Student: The target is an OmpR/PhoB-type domain-containing protein from Frankiaceae.

Target sequence: MHLDRASWEARADGRRLDLTYLEFEVLDFLVRSPGRVHSRAVLLRDVWGNQGEGGPVPGERSVDVLITRLRNKIGPGRRHEIETVRRVGYRYRPAEAAAQR

Starting nanobody, numbered sequentially: QVQLVESGGGLVQAGGSLRLSCTASGRTSSIYLMAWFRQAPGKERDRVSAIAVRKGNTWYHDSVKGRFTISRDNAKNTVYLQMNSLKPEDTAVYYCAANGEDFSLRAGNYQYWGQGTQVTVSS

A model of the two together, with the target as the first chain:
Amino acid sequence: MHLDRASWEARADGRRLDLTYLEFEVLDFLVRSPGRVHSRAVLLRDVWGNQGEGGPVPGERSVDVLITRLRNKIGPGRRHEIETVRRVGYRYRPAEAAAQR
Amino acid sequence: QVQLVESGGGLVQAGGSLRLSCTASGRTSSIYLMAWFRQAPGKERDRVSAIAVRKGNTWYHDSVKGRFTISRDNAKNTVYLQMNSLKPEDTAVYYCAANGEDFSLRAGNYQYWGQGTQVTVSS
């Protein structure tokens, strides 16, 4: 998984991922701290950027919808690297760690 | 639906300054990324600067880094491009562009575009 924050581009296995802005930022946020679980509220605050905006705040379901779309775009070989932690949130688990099991 | 309207273009002498404005209207709550592009006659349209309008992180093309500053006023749904130390090679039509939540990121291919504003830098 390779992310370029300067261009907002992501690649998996040499293939460019066709991500939206928010999908890129969620992926980047998760991969920066592998194994750390982030709640839906943290993702809304730190990725969607709801502070000081004054506009409507998306619900936590928006995070779930985005994670589903992101997993589908990453593809079947890597979708498991984005892990749901039931009742807590989401985390990134690198493929190298998964491959040892 | 989002509409983008640019303003602030004009004629300026080399070394001078201009500030461009781009005001968004419509469903602006769906906009997360805004950018300035420019196109000189006979050239391809190039991205000059971009800003993540909610988080504030920015990007600049190397040719303008240190001279141009992108900024935002979320209360006005407006993004600015402060252009300092202008050079004749900065002469172009400057376009505002924006992406919403559902549009995939691609260089040079944004969801919404303004009509452009002319910037002319004379010697």

Tutor: All structures and binding changes here come from a computational model assessing predicted interfaces, not from measurement.

Student: What does the first step, Y32D, L33Y, E101R and L105M, do?

Tutor: It is predicted to impair binding severely, and the variant cannot be placed reliably. In the starting design, Y32 lies against the target's Y21, L22 and W48, L33 and L105 both touch the target's W8, and E101 forms a salt bridge with its R69. Putting charge on a nonpolar patch and reversing a charge pair could both hurt, but their effects cannot be separated.

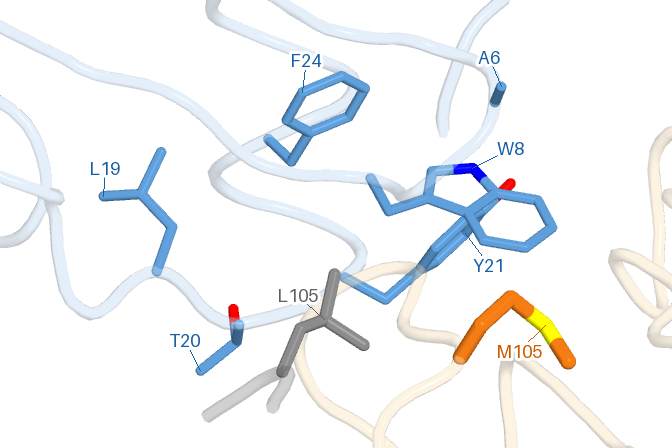
L105M near target W8, Y21 and F24, with the variant laid onto the earlier pose (old side chain gray, new one orange, target residues blue). Each close-up shows one of several predicted models, with close polar atoms joined by dashes; the text counts only contacts that most of the models share.

Student: What about S29T, A52G and K55R?

Tutor: Predicted affinity is higher, so this becomes the parent. In CDR2, K55 hydrogen-bonded to the backbone of target D46; R55 instead forms a salt bridge with target E25 and keeps the contact with V47. In CDR1, T29 reaches the target's E53 and G54, while G52 gives up most of alanine's contact with target Y21. The charge pair is a plausible contributor, though no substitution is isolated.

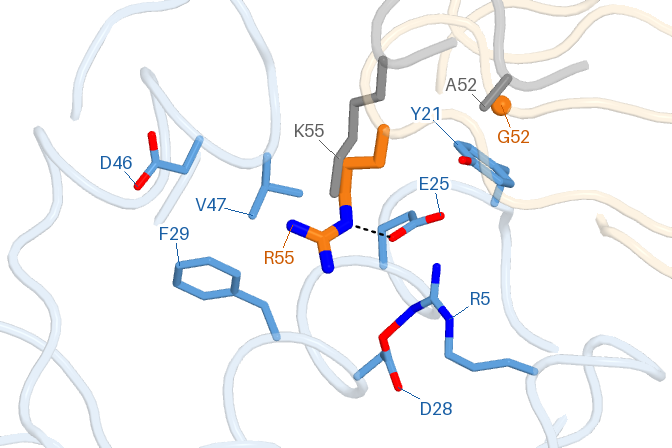
K55R and A52G near target Y21, E25, D46 and V47.

Student: And T29F, R55K and G108D on that parent?

Tutor: That is expected to be a weaker binder. K55 returns to the target's D46 and loses the E25 salt bridge, while the binder's F29 trades threonine's hydrogen bond for contact with target G55 and P56. Position 108 stays off the interface. This fits a preference for arginine at 55 without proving it.

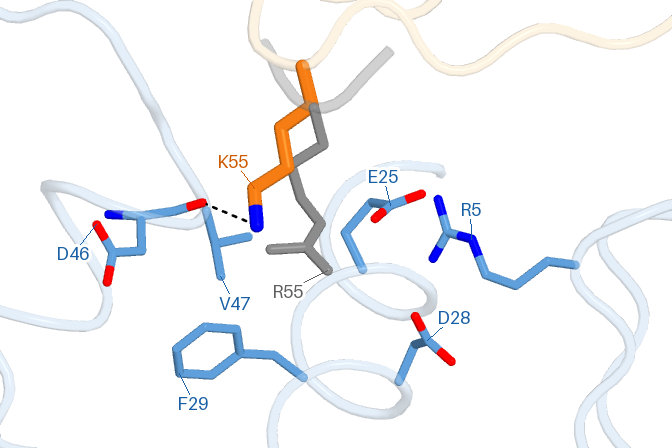
R55K near target E25, D46 and V47.

Student: How do T29Y, Y32W, L105Y and R106K fare?

Tutor: They are predicted to be strongly deleterious. W32 keeps tyrosine's partners, but CDR3 loses ground. L105 nestled among the target's W8, T20, Y21 and F24; Y105 retains only Y21 and the backbone bond to L19, perhaps because it is too bulky. K106 also loses arginine's salt bridge with target D18.

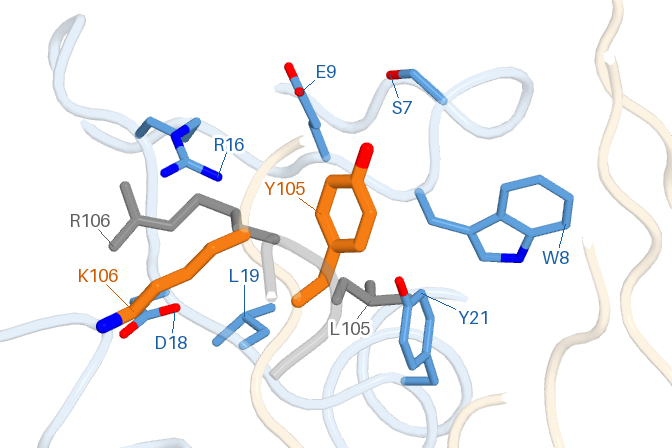
L105Y and R106K near target W8, D18, L19 and Y21.

Student: What does Y32F do alone?

Tutor: Predicted affinity is lower. The ring still meets the target's Y21 and L22 but no longer its W48, and the binder's T29 and R55 each lose some contact. The hydroxyl may help seat CDR1, although it has no evident hydrogen bond.

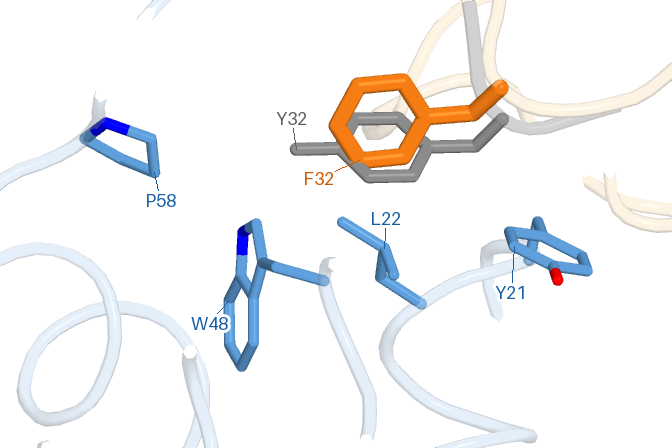
Y32F near target Y21, L22 and W48.

Student: And N57G?

Tutor: It is predicted to impair binding. N57, in CDR2, rests on the target's W8 and hydrogen-bonds to its E25. Glycine only grazes W8, and in this parent nothing appears to make up for the missing side chain.

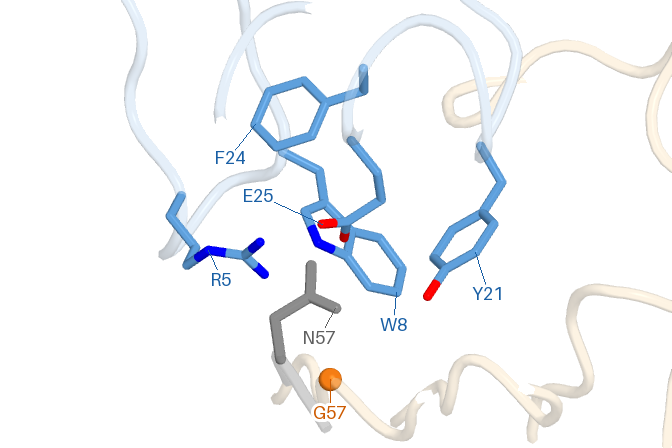
N57G near target W8 and E25.

Student: What happens with T28H?

Tutor: The variant is expected to be a weaker binder. Neither residue engages the target consistently, so direct contacts do not explain it. The binder's T29, W59 and L105 lose touch with target E53, S7 and F24 respectively, which suggests an indirect shift.

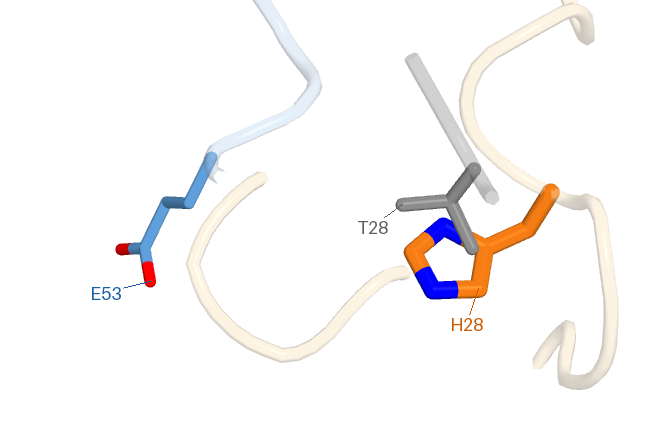
T28H with target E53.

Student: Then T29V, R54K, N57I and F103L?

Tutor: Together they are predicted to be neutral, and the parent stays. V29 drops threonine's contacts. I57 loses the bond to target E25 but lies against R5, W8 and D28, and L103 gains a backbone hydrogen bond with target Y21. Gains and losses may cancel.

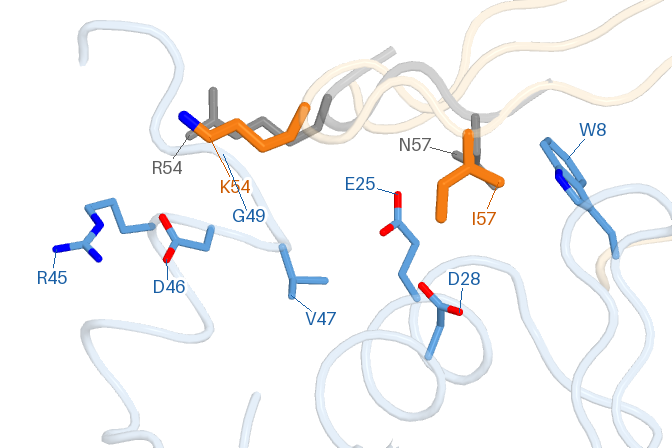
N57I and R54K near target W8, E25, D46 and G49.

Student: What about R54T by itself?

Tutor: Predicted affinity is essentially unchanged, so it is not kept. R54 leaned on the target's G49; threonine touches W48 and hydrogen-bonds to the V47 backbone, while the binder's Y32 loses target Y21. A long, positive side chain seems dispensable at 54.

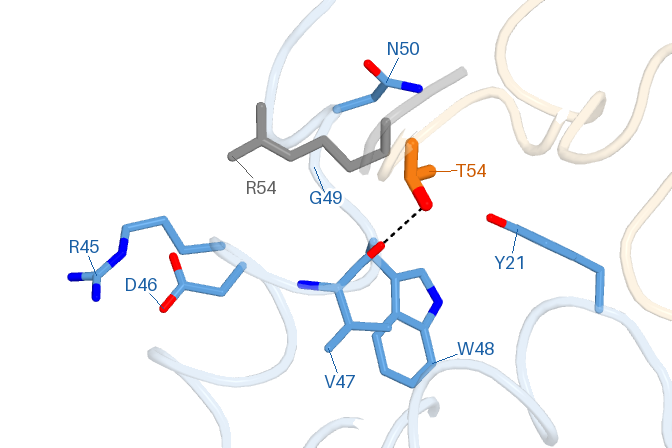
R54T near target V47, W48 and G49.

Student: How about R55K, N57D, S104Y and R106P?

Tutor: This is expected to be a much weaker binder, with no dependable docking. The parent's R55 and N57 bond to target E25, and its S104 and R106 to target D18, so both acidic anchors are disturbed at once. Aspartate might also repel E25, and proline could distort CDR3.

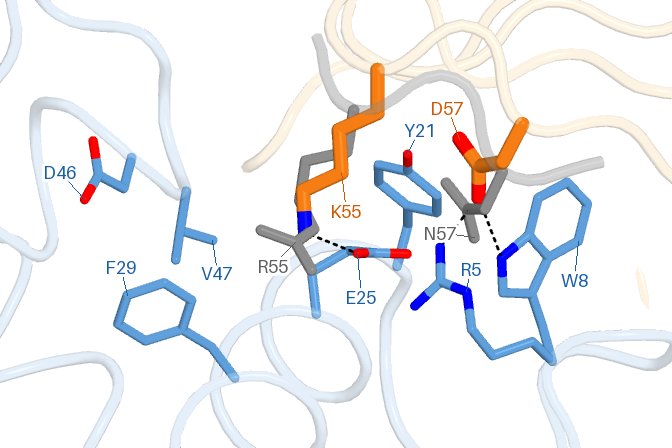
R55K and N57D near target W8, E25 and D46.

Student: And T28E, L105F and R106Y?

Tutor: They are predicted to be deleterious. F105 keeps leucine's nonpolar neighbors but loses the backbone bond to target L19. Y106 leans on target R16 and gives up the D18 salt bridge, while E28 stays clear of the target. Filling the site may not compensate for the lost polar bonds.

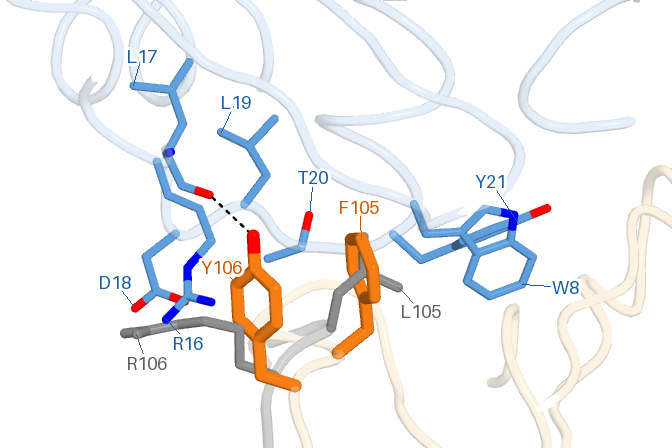
L105F and R106Y near target W8, R16, D18 and L19.

Student: What does L33R do?

Tutor: Predicted affinity is far lower, and no trustworthy complex emerges. L33, in CDR1, touches the target's W8 and Y21. Leucine suits those aromatic rings, whereas arginine probably brings too much bulk and an unpaired charge into a confined space.

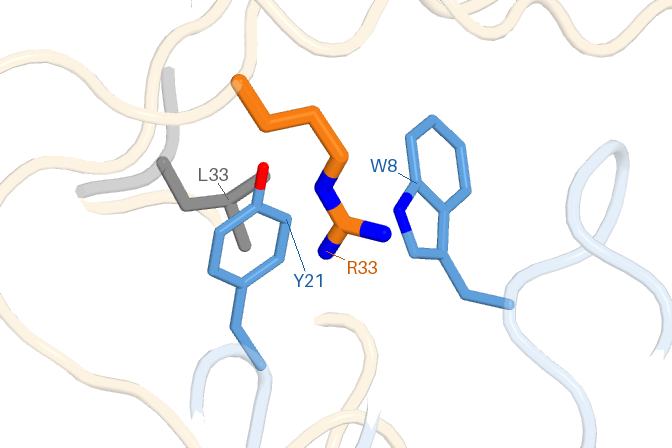
L33R near target W8 and Y21.

Student: What comes of A50F, R54G, D102R and S104T?

Tutor: The set is predicted to improve binding and becomes the parent. F50 offers the target's W8 an aromatic ring in place of a methyl group. T104 keeps the hydrogen bond to target D18 and adds contact with D18 and L19, while G54 only skims the target. Oddly, R102 replaces a salt bridge to target R69 with contact between like charges. Better nonpolar contact may outweigh that, but no single substitution can take the credit.

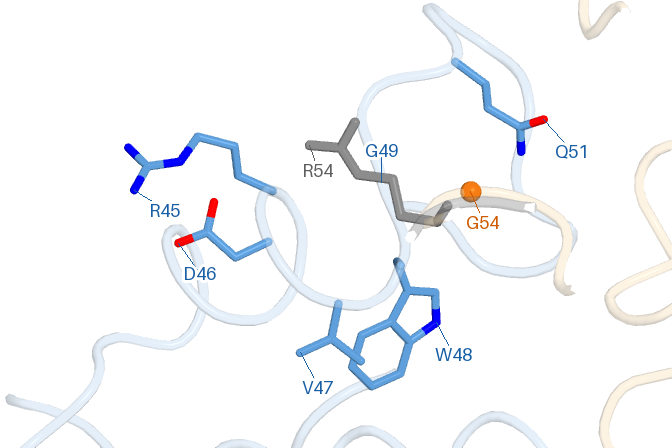
R54G near target W48 and G49.

Student: And L33K in this parent?

Tutor: It is predicted to impair binding greatly. Lysine still touches the target's Y21, but the binder's Y32 loses target W48 and its R55 loses target V47. As with arginine, a long, charged side chain seems to fit poorly here.

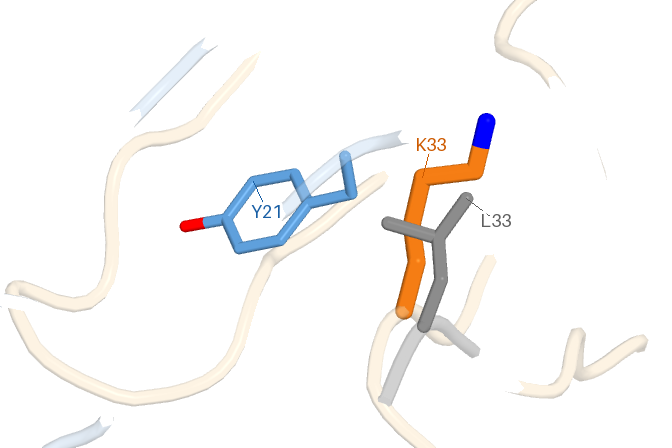
L33K beside target Y21.

Student: How do S30F, V53D and T104H fare?

Tutor: Predicted affinity is lower, despite new hydrogen bonds from D53 to target Q51 and from H104 to target K73. H104 keeps target D18 but loses L19, and F30 stays off the interface. The binder's R55 also loses its E25 salt bridge and V47 contact, which may cost more than the new bonds return.

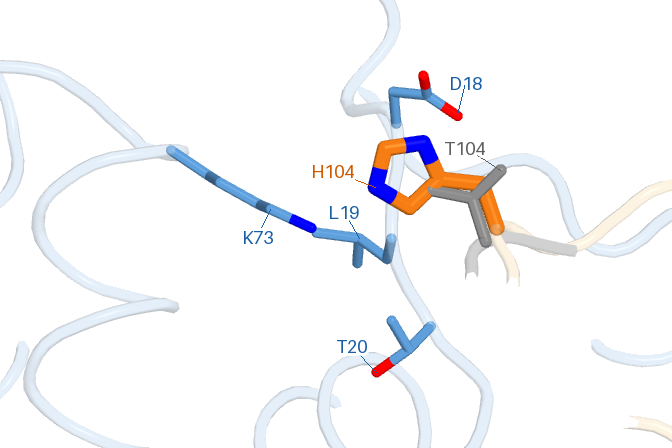
T104H near target D18, L19 and K73.

Student: What about S30D, L33Y, F50Y and G56D?

Tutor: That variant is expected to be a far weaker binder. Y33 touches both W8 and Y21 of the target, and Y50 adds a hydrogen bond to its R5, but neither aspartate finds a partner. The binder's R55 again loses target E25 and V47. The added bulk and charge may push CDR2 out of place.

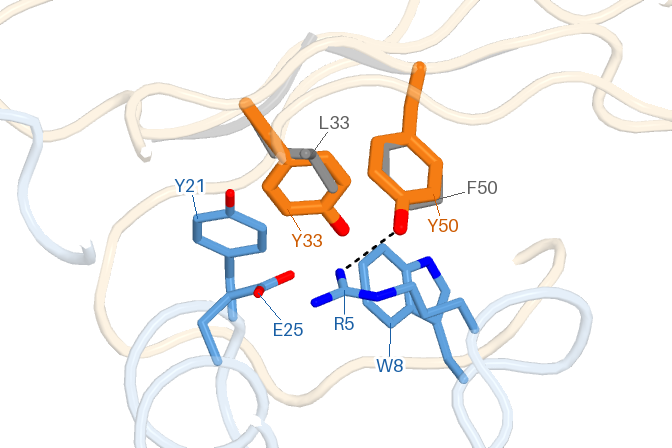
F50Y and L33Y near target R5, W8 and Y21, with the old binder laid onto the new pose.

Student: And G52K, R55K and F103K?

Tutor: They are predicted to be highly deleterious, leaving the binding mode unresolved. G52 and F103 both sit just beside the target's Y21, where lysines could crowd the ring and add unpaired charge. The arginine that pairs with target E25 is replaced too.

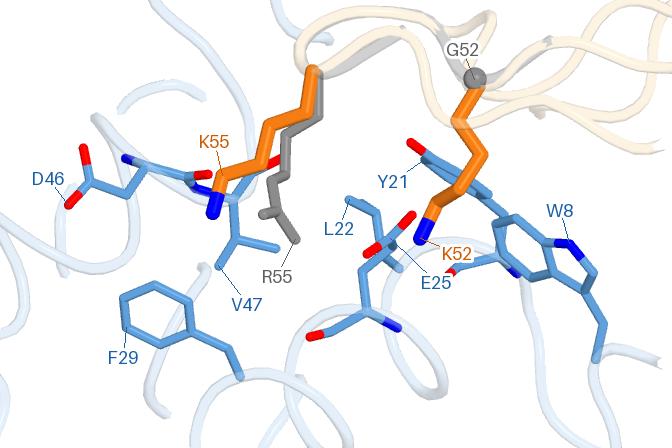
R55K and G52K near target Y21, E25 and V47, with the variant laid onto the earlier pose.

Student: What does G54W do?

Tutor: Predicted affinity drops. Glycine hardly met the target, whereas tryptophan lies against its W48, G49 and Q51, so the contacts do not explain the loss. The large ring may restrict CDR2, but that is conjecture.

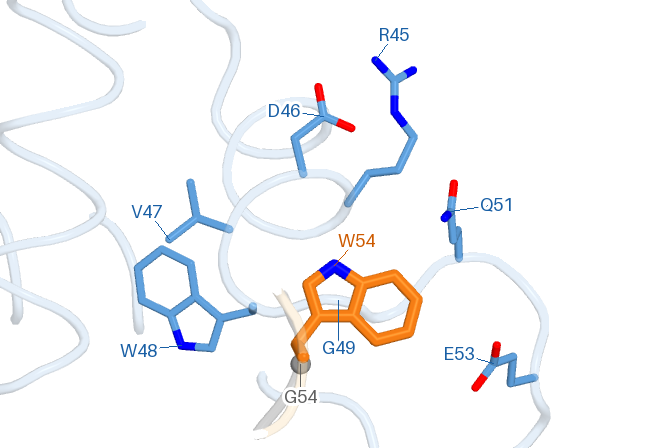
G54W near target W48, G49 and Q51.

Student: And N57G on the current parent?

Tutor: Here it is expected to give a much stronger binder, and it is kept. Asparagine's contacts with target W8 and E25 give way to hydrogen bonds from the glycine backbone to Y21 and E25. The binder's V53 also bonds to target Y21, and R55 reaches target F29, although the contacts of Y32 with target W48 and the salt bridge of R106 with target D18 are lost. CDR2 appears to settle closer. The same substitution was predicted to be deleterious before A50F, R54G, D102R and S104T, so its effect depends on that background.

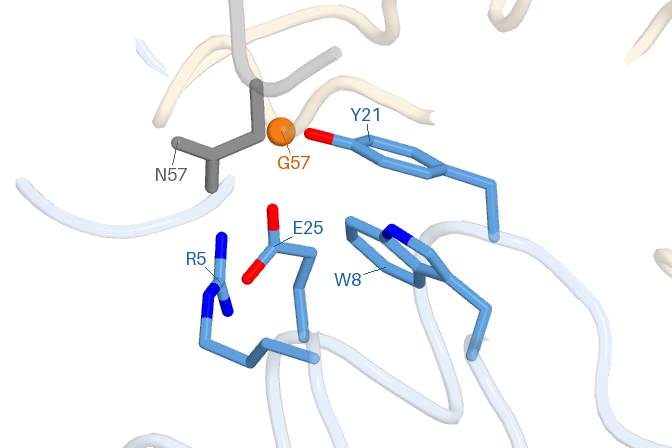
N57G near target W8, Y21 and E25.

Student: Which design is best overall?

Tutor: This last one, with S29T, A50F, A52G, R54G, K55R, N57G, D102R and S104T. Its predicted affinity is far higher than the starting design's, and its interface is modelled with confidence.

Final sequence: QVQLVESGGGLVQAGGSLRLSCTASGRTTSIYLMAWFRQAPGKERDRVSFIGVGRGGTWYHDSVKGRFTISRDNAKNTVYLQMNSLKPEDTAVYYCAANGERFTLRAGNYQYWGQGTQVTVSS

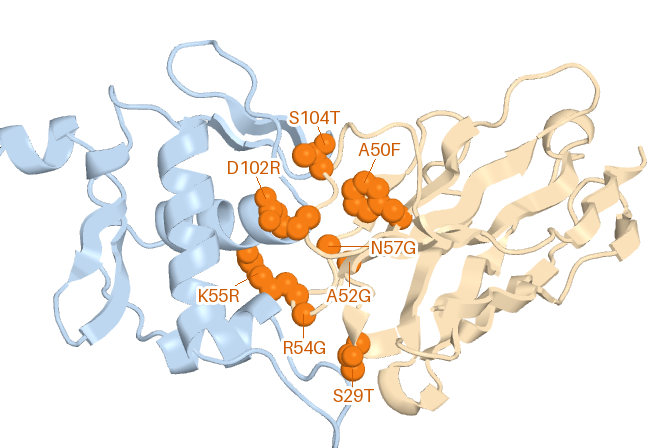
The final complex, with the target pale blue, the binder pale orange and side chains that differ from the start as orange spheres.

Student: What does this target want from a binder?

Tutor: The predictions favor nonpolar cover for the target's W8, Y21 and L22, with polar anchors on either side. On the binder, that means tyrosine at 32, leucine at 33 and 105, and aromatic F50 and W59 against W8. R55 pairs with target E25 and D28, a compact T104 hydrogen-bonds to D18, and E101 pairs with R69. Glycine at 57 lets the CDR2 backbone bond to the helix carrying Y21 and E25, but is favored only in the later background. Support for 50, 55, 104 and 105 comes from combined substitutions, and 59 is never varied.

The predictions disfavor positive charge at 33, phenylalanine at 32 and tryptophan at 54. Combinations that put aromatic rings at 105 or lysine at 55, or that break the salt bridge to target E25, are also expected to be weaker binders, even when they add contacts elsewhere.